The target is a putative ATP-dependent zinc protease domain-containing protein from Marispirochaeta.

Target sequence: MNEAKRAGWKEYVSLPELGLHRIVAKLDTGARSAALHASDILVYDSPGGPRVAFTVFPHRGLSGSGTRCTAPLVDRREVTNSGGAVQVRYIISTLLVLGSEAWTAEISLTDRTRMRYPMLLGRATLGDRFLVDPGRSYLMKRRKGKTQ

Starting minibinder: SNPELEEDIERFRNRPNAQEILRKLTSSPEFKEVAKEAMENLGITEEDVKEATKSPEGLLLFLAKVYQKALKEGDYDVLDEVIEFMDKVLDKI

Here is the predicted structure of the unmutated complex.
């Protein structure tokens, strides 16, 4: 019996408030925070405050035209990349589900055209919830009709 | 359609050993399981599977077709299998 859940180095997660299910996320303890690859990012005003609209391809090329999402904008940061160009990072806060764990996470929206996995979960996001097994994948997945 | 799919097709086509990679992937137990489950559960035909084995584009379009059908029908076991197999494909190309 374990207090912290054992997770593979990549897992399916859901972001149900965004309508995103079974997204592959890399559990990357070398990173601090969470990132989600998103395109066509548009910030707009709403009665509840600023919001962001964006498109996610949960499974790379398999996802067709992607999923259009909106979320409240909780932060906006300017960062300078190694080439000197200024990039804007948009931060959302949303429910994240991984296995039996569900919690509200802050997620940076980034254009990561070179990333294999659409989502990355860093150590601040993972917290004390998981032990990460570098040799296994999808440990939190439930099998059809069987207890794992 | 999805620009990442077009990018992955092009990357696969451009591998110097693309046909050897295709043969290994389509003869693997993982591909055979995806094909079997897709035929049993999603109305995928033996001809669809045969076309998938003929070219890099054929394989990737087949995987996208299985993905879309599994998602539409809520077959999350097949959905997970095709996602995992695509990950194996991306490791090879």
């Amino acid at each position: 019996m374990n207090e912290a859940k054992r997770a593979g180095w990549k897992e399916y997660v859901s972001l149900p408030e965004l309508g995103l299910h079974r997204i592959v996320a890399k559990l990357d303890t070398g990173a601090r925070s969470a990132a989600l690859h998103a395109s066509d990012i548009l910030v707009y005003d709403s009665p509840g405050g600023p919001r962001v609209a964006f498109t996610v391809f949960p499974h790379r090329g398999l996802s067709g035209s992607g999923t259009r999402c909106t979320a409240p904008l909780v932060d906006r940061r300017e960062v300078t990349n190694s080439g000197g160009a200024v990039q804007v990072r948009y931060i959302i806060s949303t429910l994240l589900v991984l296995g039996s764990e569900a919690w509200t996470a802050e997620i940076s929206l980034t254009d990561r055209t070179r990333m294999r996995y659409p989502m990355l979960l860093g150590r601040a996001t993972l917290g004390d919830r998981f032990l990460v097994d570098p040799g296994r994948s999808y440990l939190m997945k439930r099998r059809k009709g069987k207890t794992q | 359609s999805n620009p990442e799919l077009e990018e992955d097709i092009e990357r696969f086509r451009n591998r110097p050993n693309a046909q050897e990679i295709l043969r290994k992937l389509t003869s693997s137990p993982e591909f055979k399981e995806v094909a079997k489950e897709a035929m049993e559960n999603l109305g995928i035909t033996e001809e669809d599977v045969k076309e998938a084995t003929k070219s890099p584009e054929g394989l990737l379009l087949f995987l996208a077709k299985v993905y879309q059908k599994a998602l539409k029908e809520g077959d999350y076991d097949v959905l997970d299998e095709v996602i995992e197999f695509m990950d194996k494909v991306l490791d090879k190309i």

Every structure and outcome here is computed by prediction rather than measured.

Does the D77E variant hold the target more tightly in the model? Seemingly not; its grip stays similar. On the binder's helix 6, D77 packs against the target's K144 and forms a salt bridge with it. The longer glutamate does both too, so the starting design remains the incumbent.

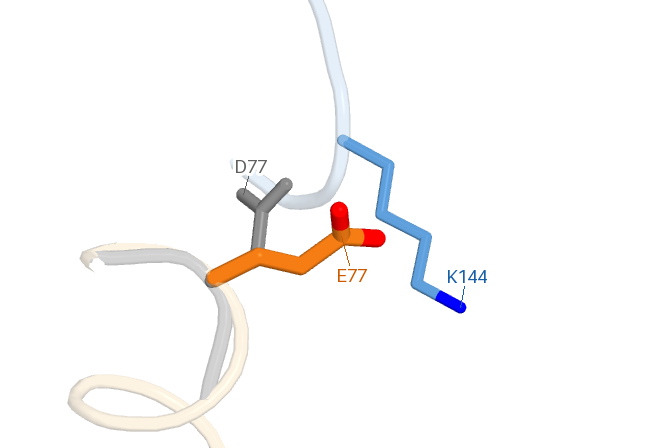
D77E beside the target's K144, with the old side chain gray, the new one orange and target residues blue. Each close-up shows one of several predicted models, with close polar atoms joined by dashes; the discussion ignores those that don't recur across predictions.

Is D80F expected to enhance or reduce affinity? Neither is expected. This helix 6 swap gives up a salt bridge with the target's R22 and lays a ring against R22 and neighbouring H21. The added packing may offset the lost charge pairing.

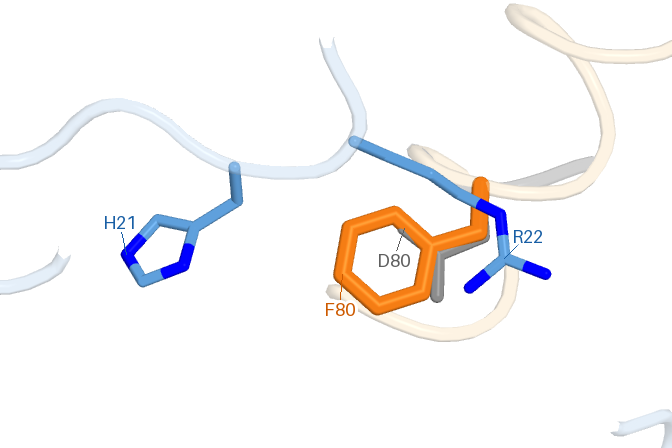
D80F with the target's H21 and R22.

Is there any predicted binding benefit from Y76I? No benefit, no harm. Y76, also on helix 6, has no lasting contact with the target, and isoleucine only grazes the target's H21, so little is lost or gained.

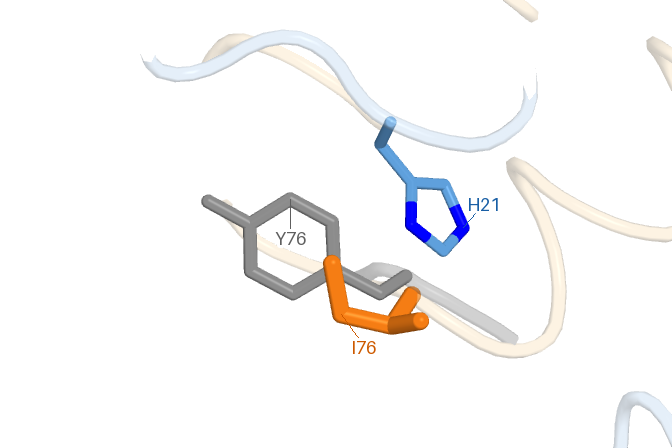
Y76I with the target's H21.

Does M86I tighten the modelled grip? Seemingly not; it stays much the same. On helix 6, M86 rests against the target's L62, and isoleucine adds contact with H59. However, the pose shifts and the binder's Y67 loses its hydrogen bond to that histidine, so the changes may cancel.

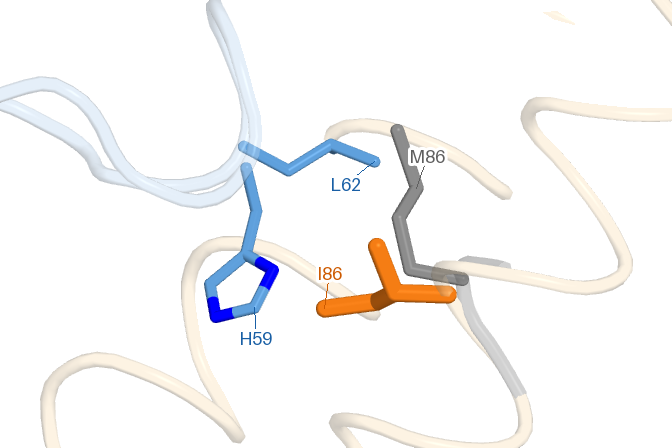
M86I with the target's H59 and L62.

Should M86Y raise or lower predicted affinity? It is expected to raise it. Tyrosine keeps methionine's contact with the target's L62, packs against R60 and hydrogen-bonds to the backbone of G61. A broad ring seems to cover this target loop better than a slender chain does. The M86Y variant becomes the incumbent.

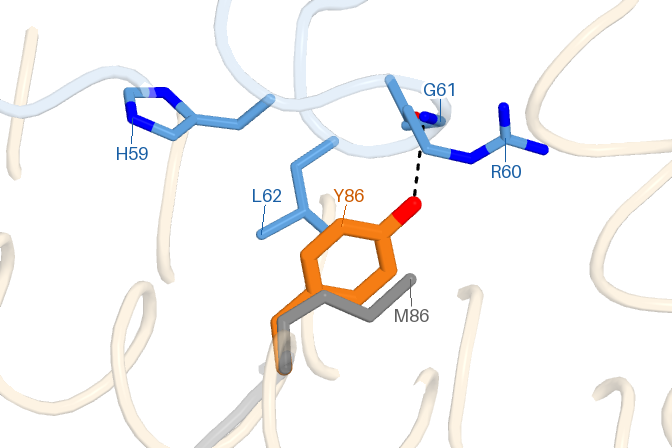
M86Y with the target's H59, R60, G61 and L62.

Does L90V bring any computed gain in binding? No gain, and no cost. In the incumbent, L90 near the end of helix 6 merely brushes the target's R60. The smaller valine does likewise.

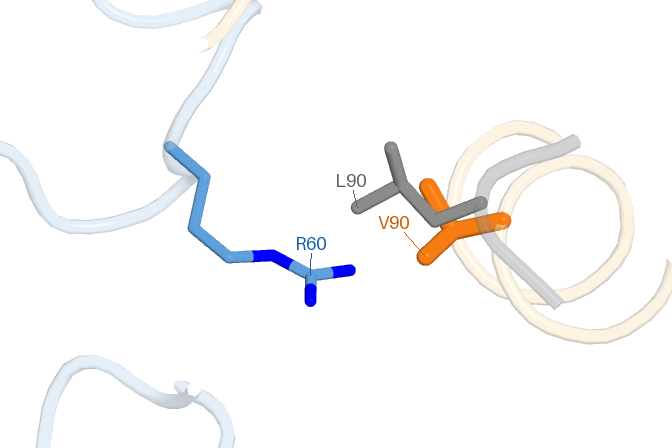
L90V with the target's R60.

Is the E4M variant predicted to hold on more firmly? Seemingly yes. On the binder's helix 1, E4 lies against the target's R60 without forming a salt bridge. Methionine keeps that contact and also reaches the target's F57, whose aromatic ring plausibly suits a flexible, nonpolar neighbour better than a charged one. The incumbent is now E4M+M86Y.

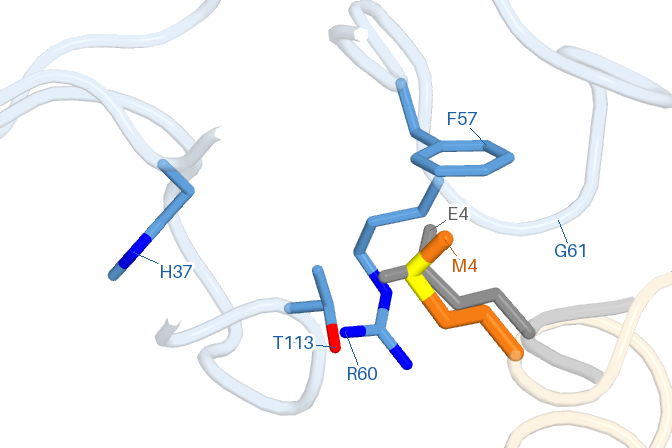
E4M with the target's H37, F57, R60, G61 and T113.

Is E81F expected to strengthen or weaken binding? It is expected to do neither. E81 on helix 6 leans on the target's K144, whereas phenylalanine finds no stable partner. That contact appears dispensable.

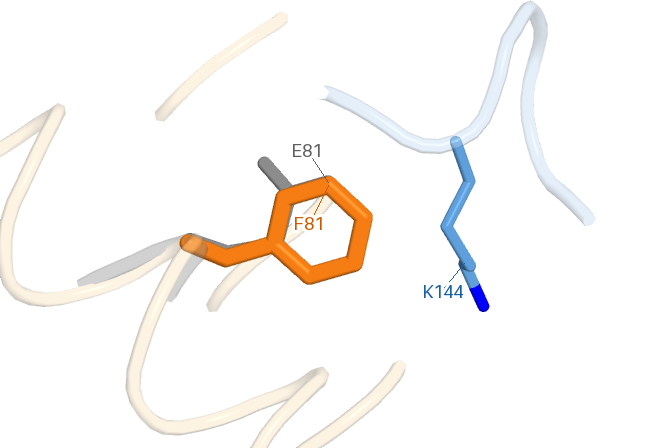
E81F with the target's K144.

Is there a predicted benefit from D87R? None; it is a large liability. D87 on helix 6 packs against the target's Y12 and hydrogen-bonds to it. Arginine loses both interactions and bonds to the target's Y138 instead. It also brings a positive charge near the target's K10 and R116, which both pair with D87 in the starting design, so repulsion is a likely cause.

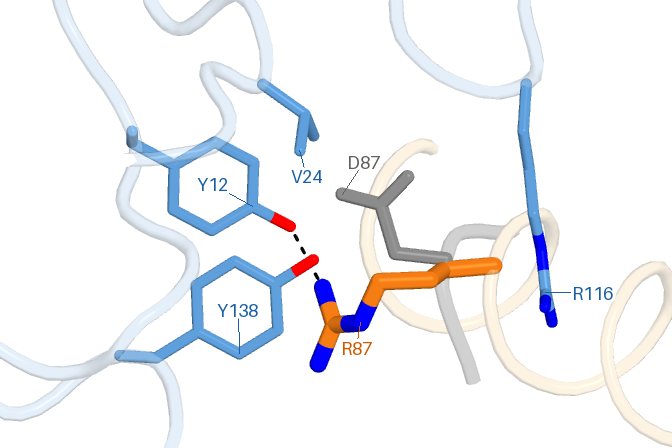
D87R with the target's Y12, V24, R116 and Y138.

Does the Y86F variant grip more tightly in the model? Seemingly not; its hold is similar. Removing the hydroxyl removes the hydrogen bond to the target's G61 backbone, but the ring still lies against R60 and L62. This suggests that tyrosine's advantage comes mainly from its ring. The incumbent keeps Y86.

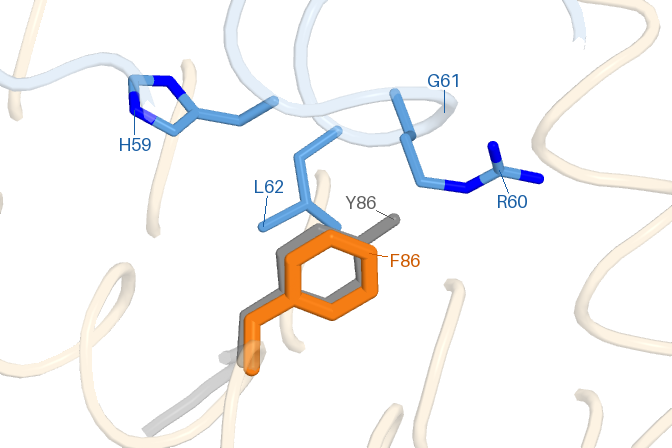
Y86F with the target's H59, R60, G61 and L62.

Is E84R expected to be affinity-enhancing or affinity-reducing? It is expected to be reducing. From helix 6, E84 forms salt bridges with the target's R22 and K141 and packs against Y12. Arginine trades all of this for contact with the target's Y138. Reversing the charge between two basic partners probably explains the drop.

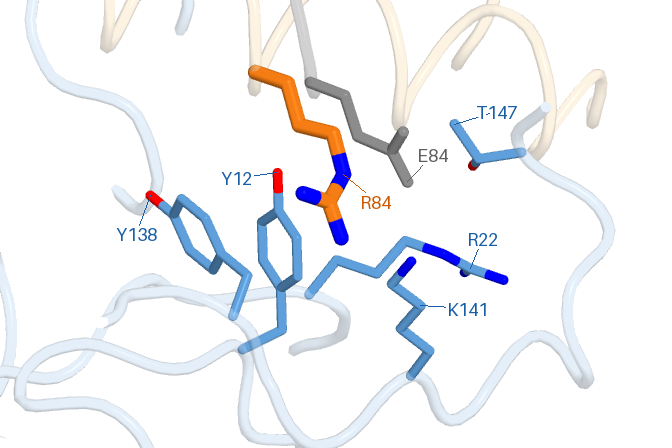
E84R with the target's Y12, R22, Y138, K141 and T147.

Does E7L offer any modelled binding advantage? No advantage, no penalty. E7 on helix 1 forms a salt bridge with the target's R60, while leucine settles against the target's T113 and R114. Packing seems to be an even exchange for charge pairing here.

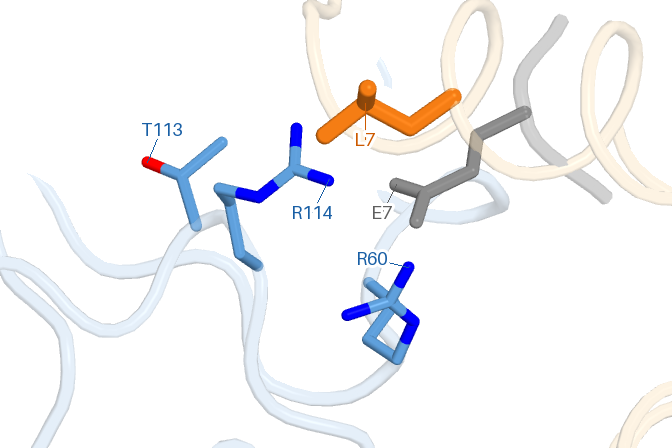
E7L with the target's R60, T113 and R114.

Is the Y86E variant predicted to cling more tightly? Seemingly not; its grip loosens greatly. Glutamate retains the hydrogen bond to the target's G61 backbone but no longer packs against R60 or L62. This complements Y86F, which keeps the packing without the bond. Nonpolar coverage appears to be what matters, and a carboxylate beside the target's leucine may add a cost of its own.

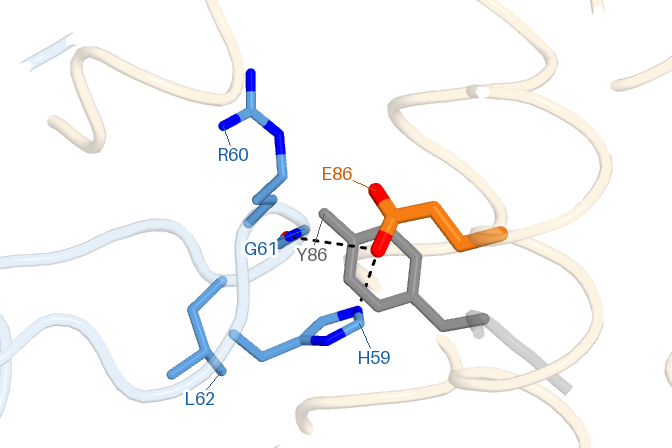
Y86E with the target's H59, R60, G61 and L62.

Should Y67W increase or decrease computed affinity? Neither is expected. On helix 5, Y67 hydrogen-bonds to the target's H59 and packs against H59 and L62. Tryptophan preserves these roles and also touches the target's S63, though the binder's Q68 loses its bond to the L62 backbone. Either aromatic side chain seems adequate.

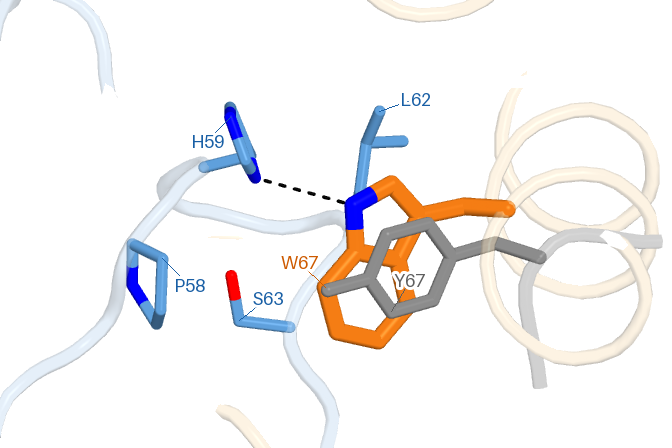
Y67W with the target's P58, H59, L62 and S63.

Is any binding benefit predicted from I83M? None; it is a liability. I83 on helix 6 sits against the target's Y12 and H59, and so does methionine. Elsewhere, the binder's E7 loses its salt bridge to the target's R60, and the binder's D80 its hydrogen bond to H21. Those losses also occur harmlessly with Y67W, so the contacts do not explain this result.

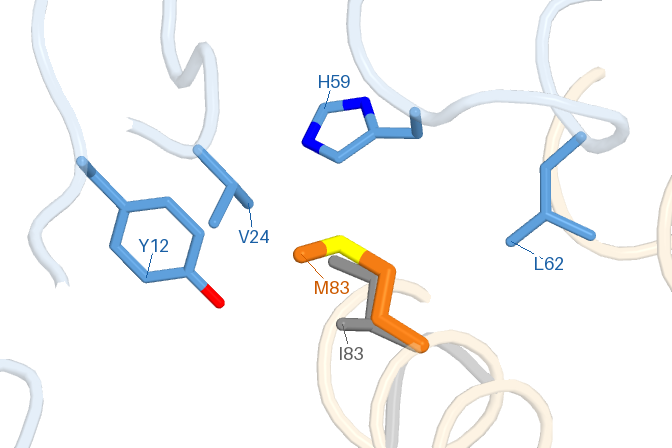
I83M with the target's Y12, V24, H59 and L62.

Does D87E give a firmer modelled hold? Seemingly not; the hold is about the same. Glutamate leaves aspartate's partner, the target's Y12, to form a salt bridge with K10, hydrogen-bond to R116 and Y138, and pack against Y117 and Y138. Set beside D87R, this suggests that the negative charge matters more than the exact partners.

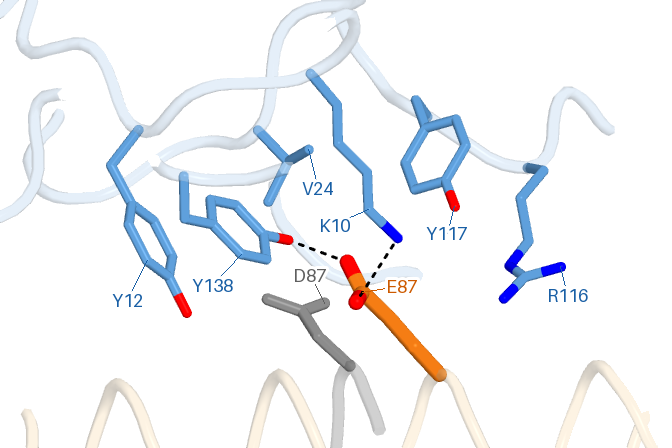
D87E with the target's K10, Y12, V24, R116, Y117 and Y138.

Is I83N expected to help or hurt affinity? It is expected to help. Asparagine gives up isoleucine's contact with the target's H59 but still packs against Y12, and it hydrogen-bonds to the target's Y12, R60 and Y138. An amide can both donate and accept hydrogen bonds, which isoleucine and methionine cannot match. That probably suits this polar patch, although the pose also shifts and may contribute. The swap joins the incumbent.

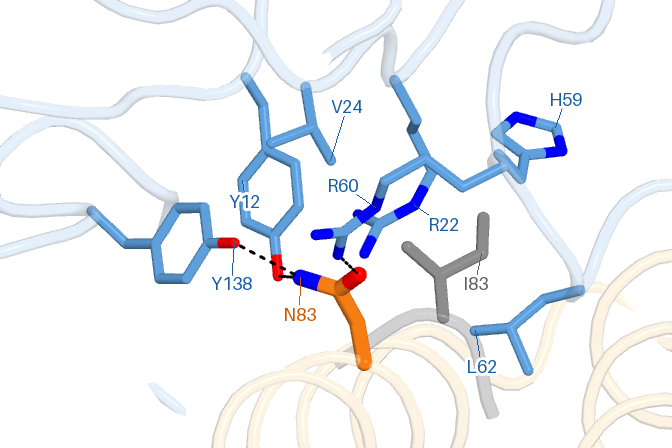
I83N with the target's Y12, R22, V24, H59, R60, L62 and Y138.

The best design overall is E4M+I83N+M86Y. It is predicted to bind far better than the starting design, and its interface is modelled with confidence.

Final sequence: SNPMLEEDIERFRNRPNAQEILRKLTSSPEFKEVAKEAMENLGITEEDVKEATKSPEGLLLFLAKVYQKALKEGDYDVLDEVNEFYDKVLDKI

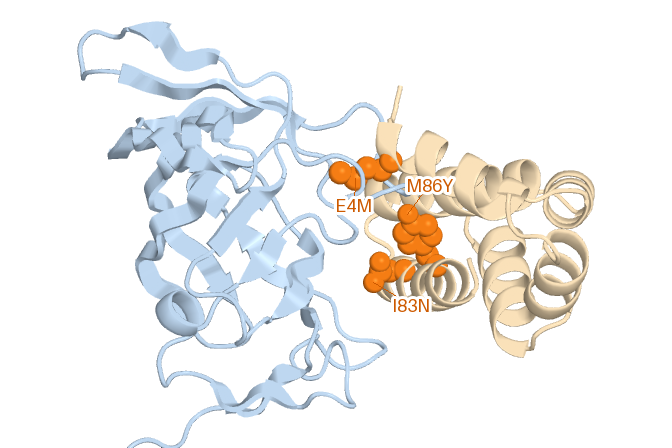
The whole final complex, with the target pale blue, the binder pale orange and the side chains that differ from the start as orange spheres.

Against this target, the predictions favor a binder that covers the loop from F57 to L62 and complements the basic residues nearby. Binder position 86 does best with an aromatic ring against the target's R60 and L62, with the hydroxyl optional. Position 4 favors nonpolar methionine beside the target's F57, and position 67 accepts tyrosine or tryptophan against H59 and L62. Position 83 prefers a small amide that can bond to the target's Y12, R60 and Y138.

Binder positions 84 and 87 are best kept acidic, facing the target's K141 and K10 respectively. Positions 7, 76, 77, 80, 81 and 90 each tolerate the one swap tried there, so not every salt bridge is needed. The predictions argue against methionine at 83 and arginine at 84, and most strongly against glutamate at 86 and arginine at 87.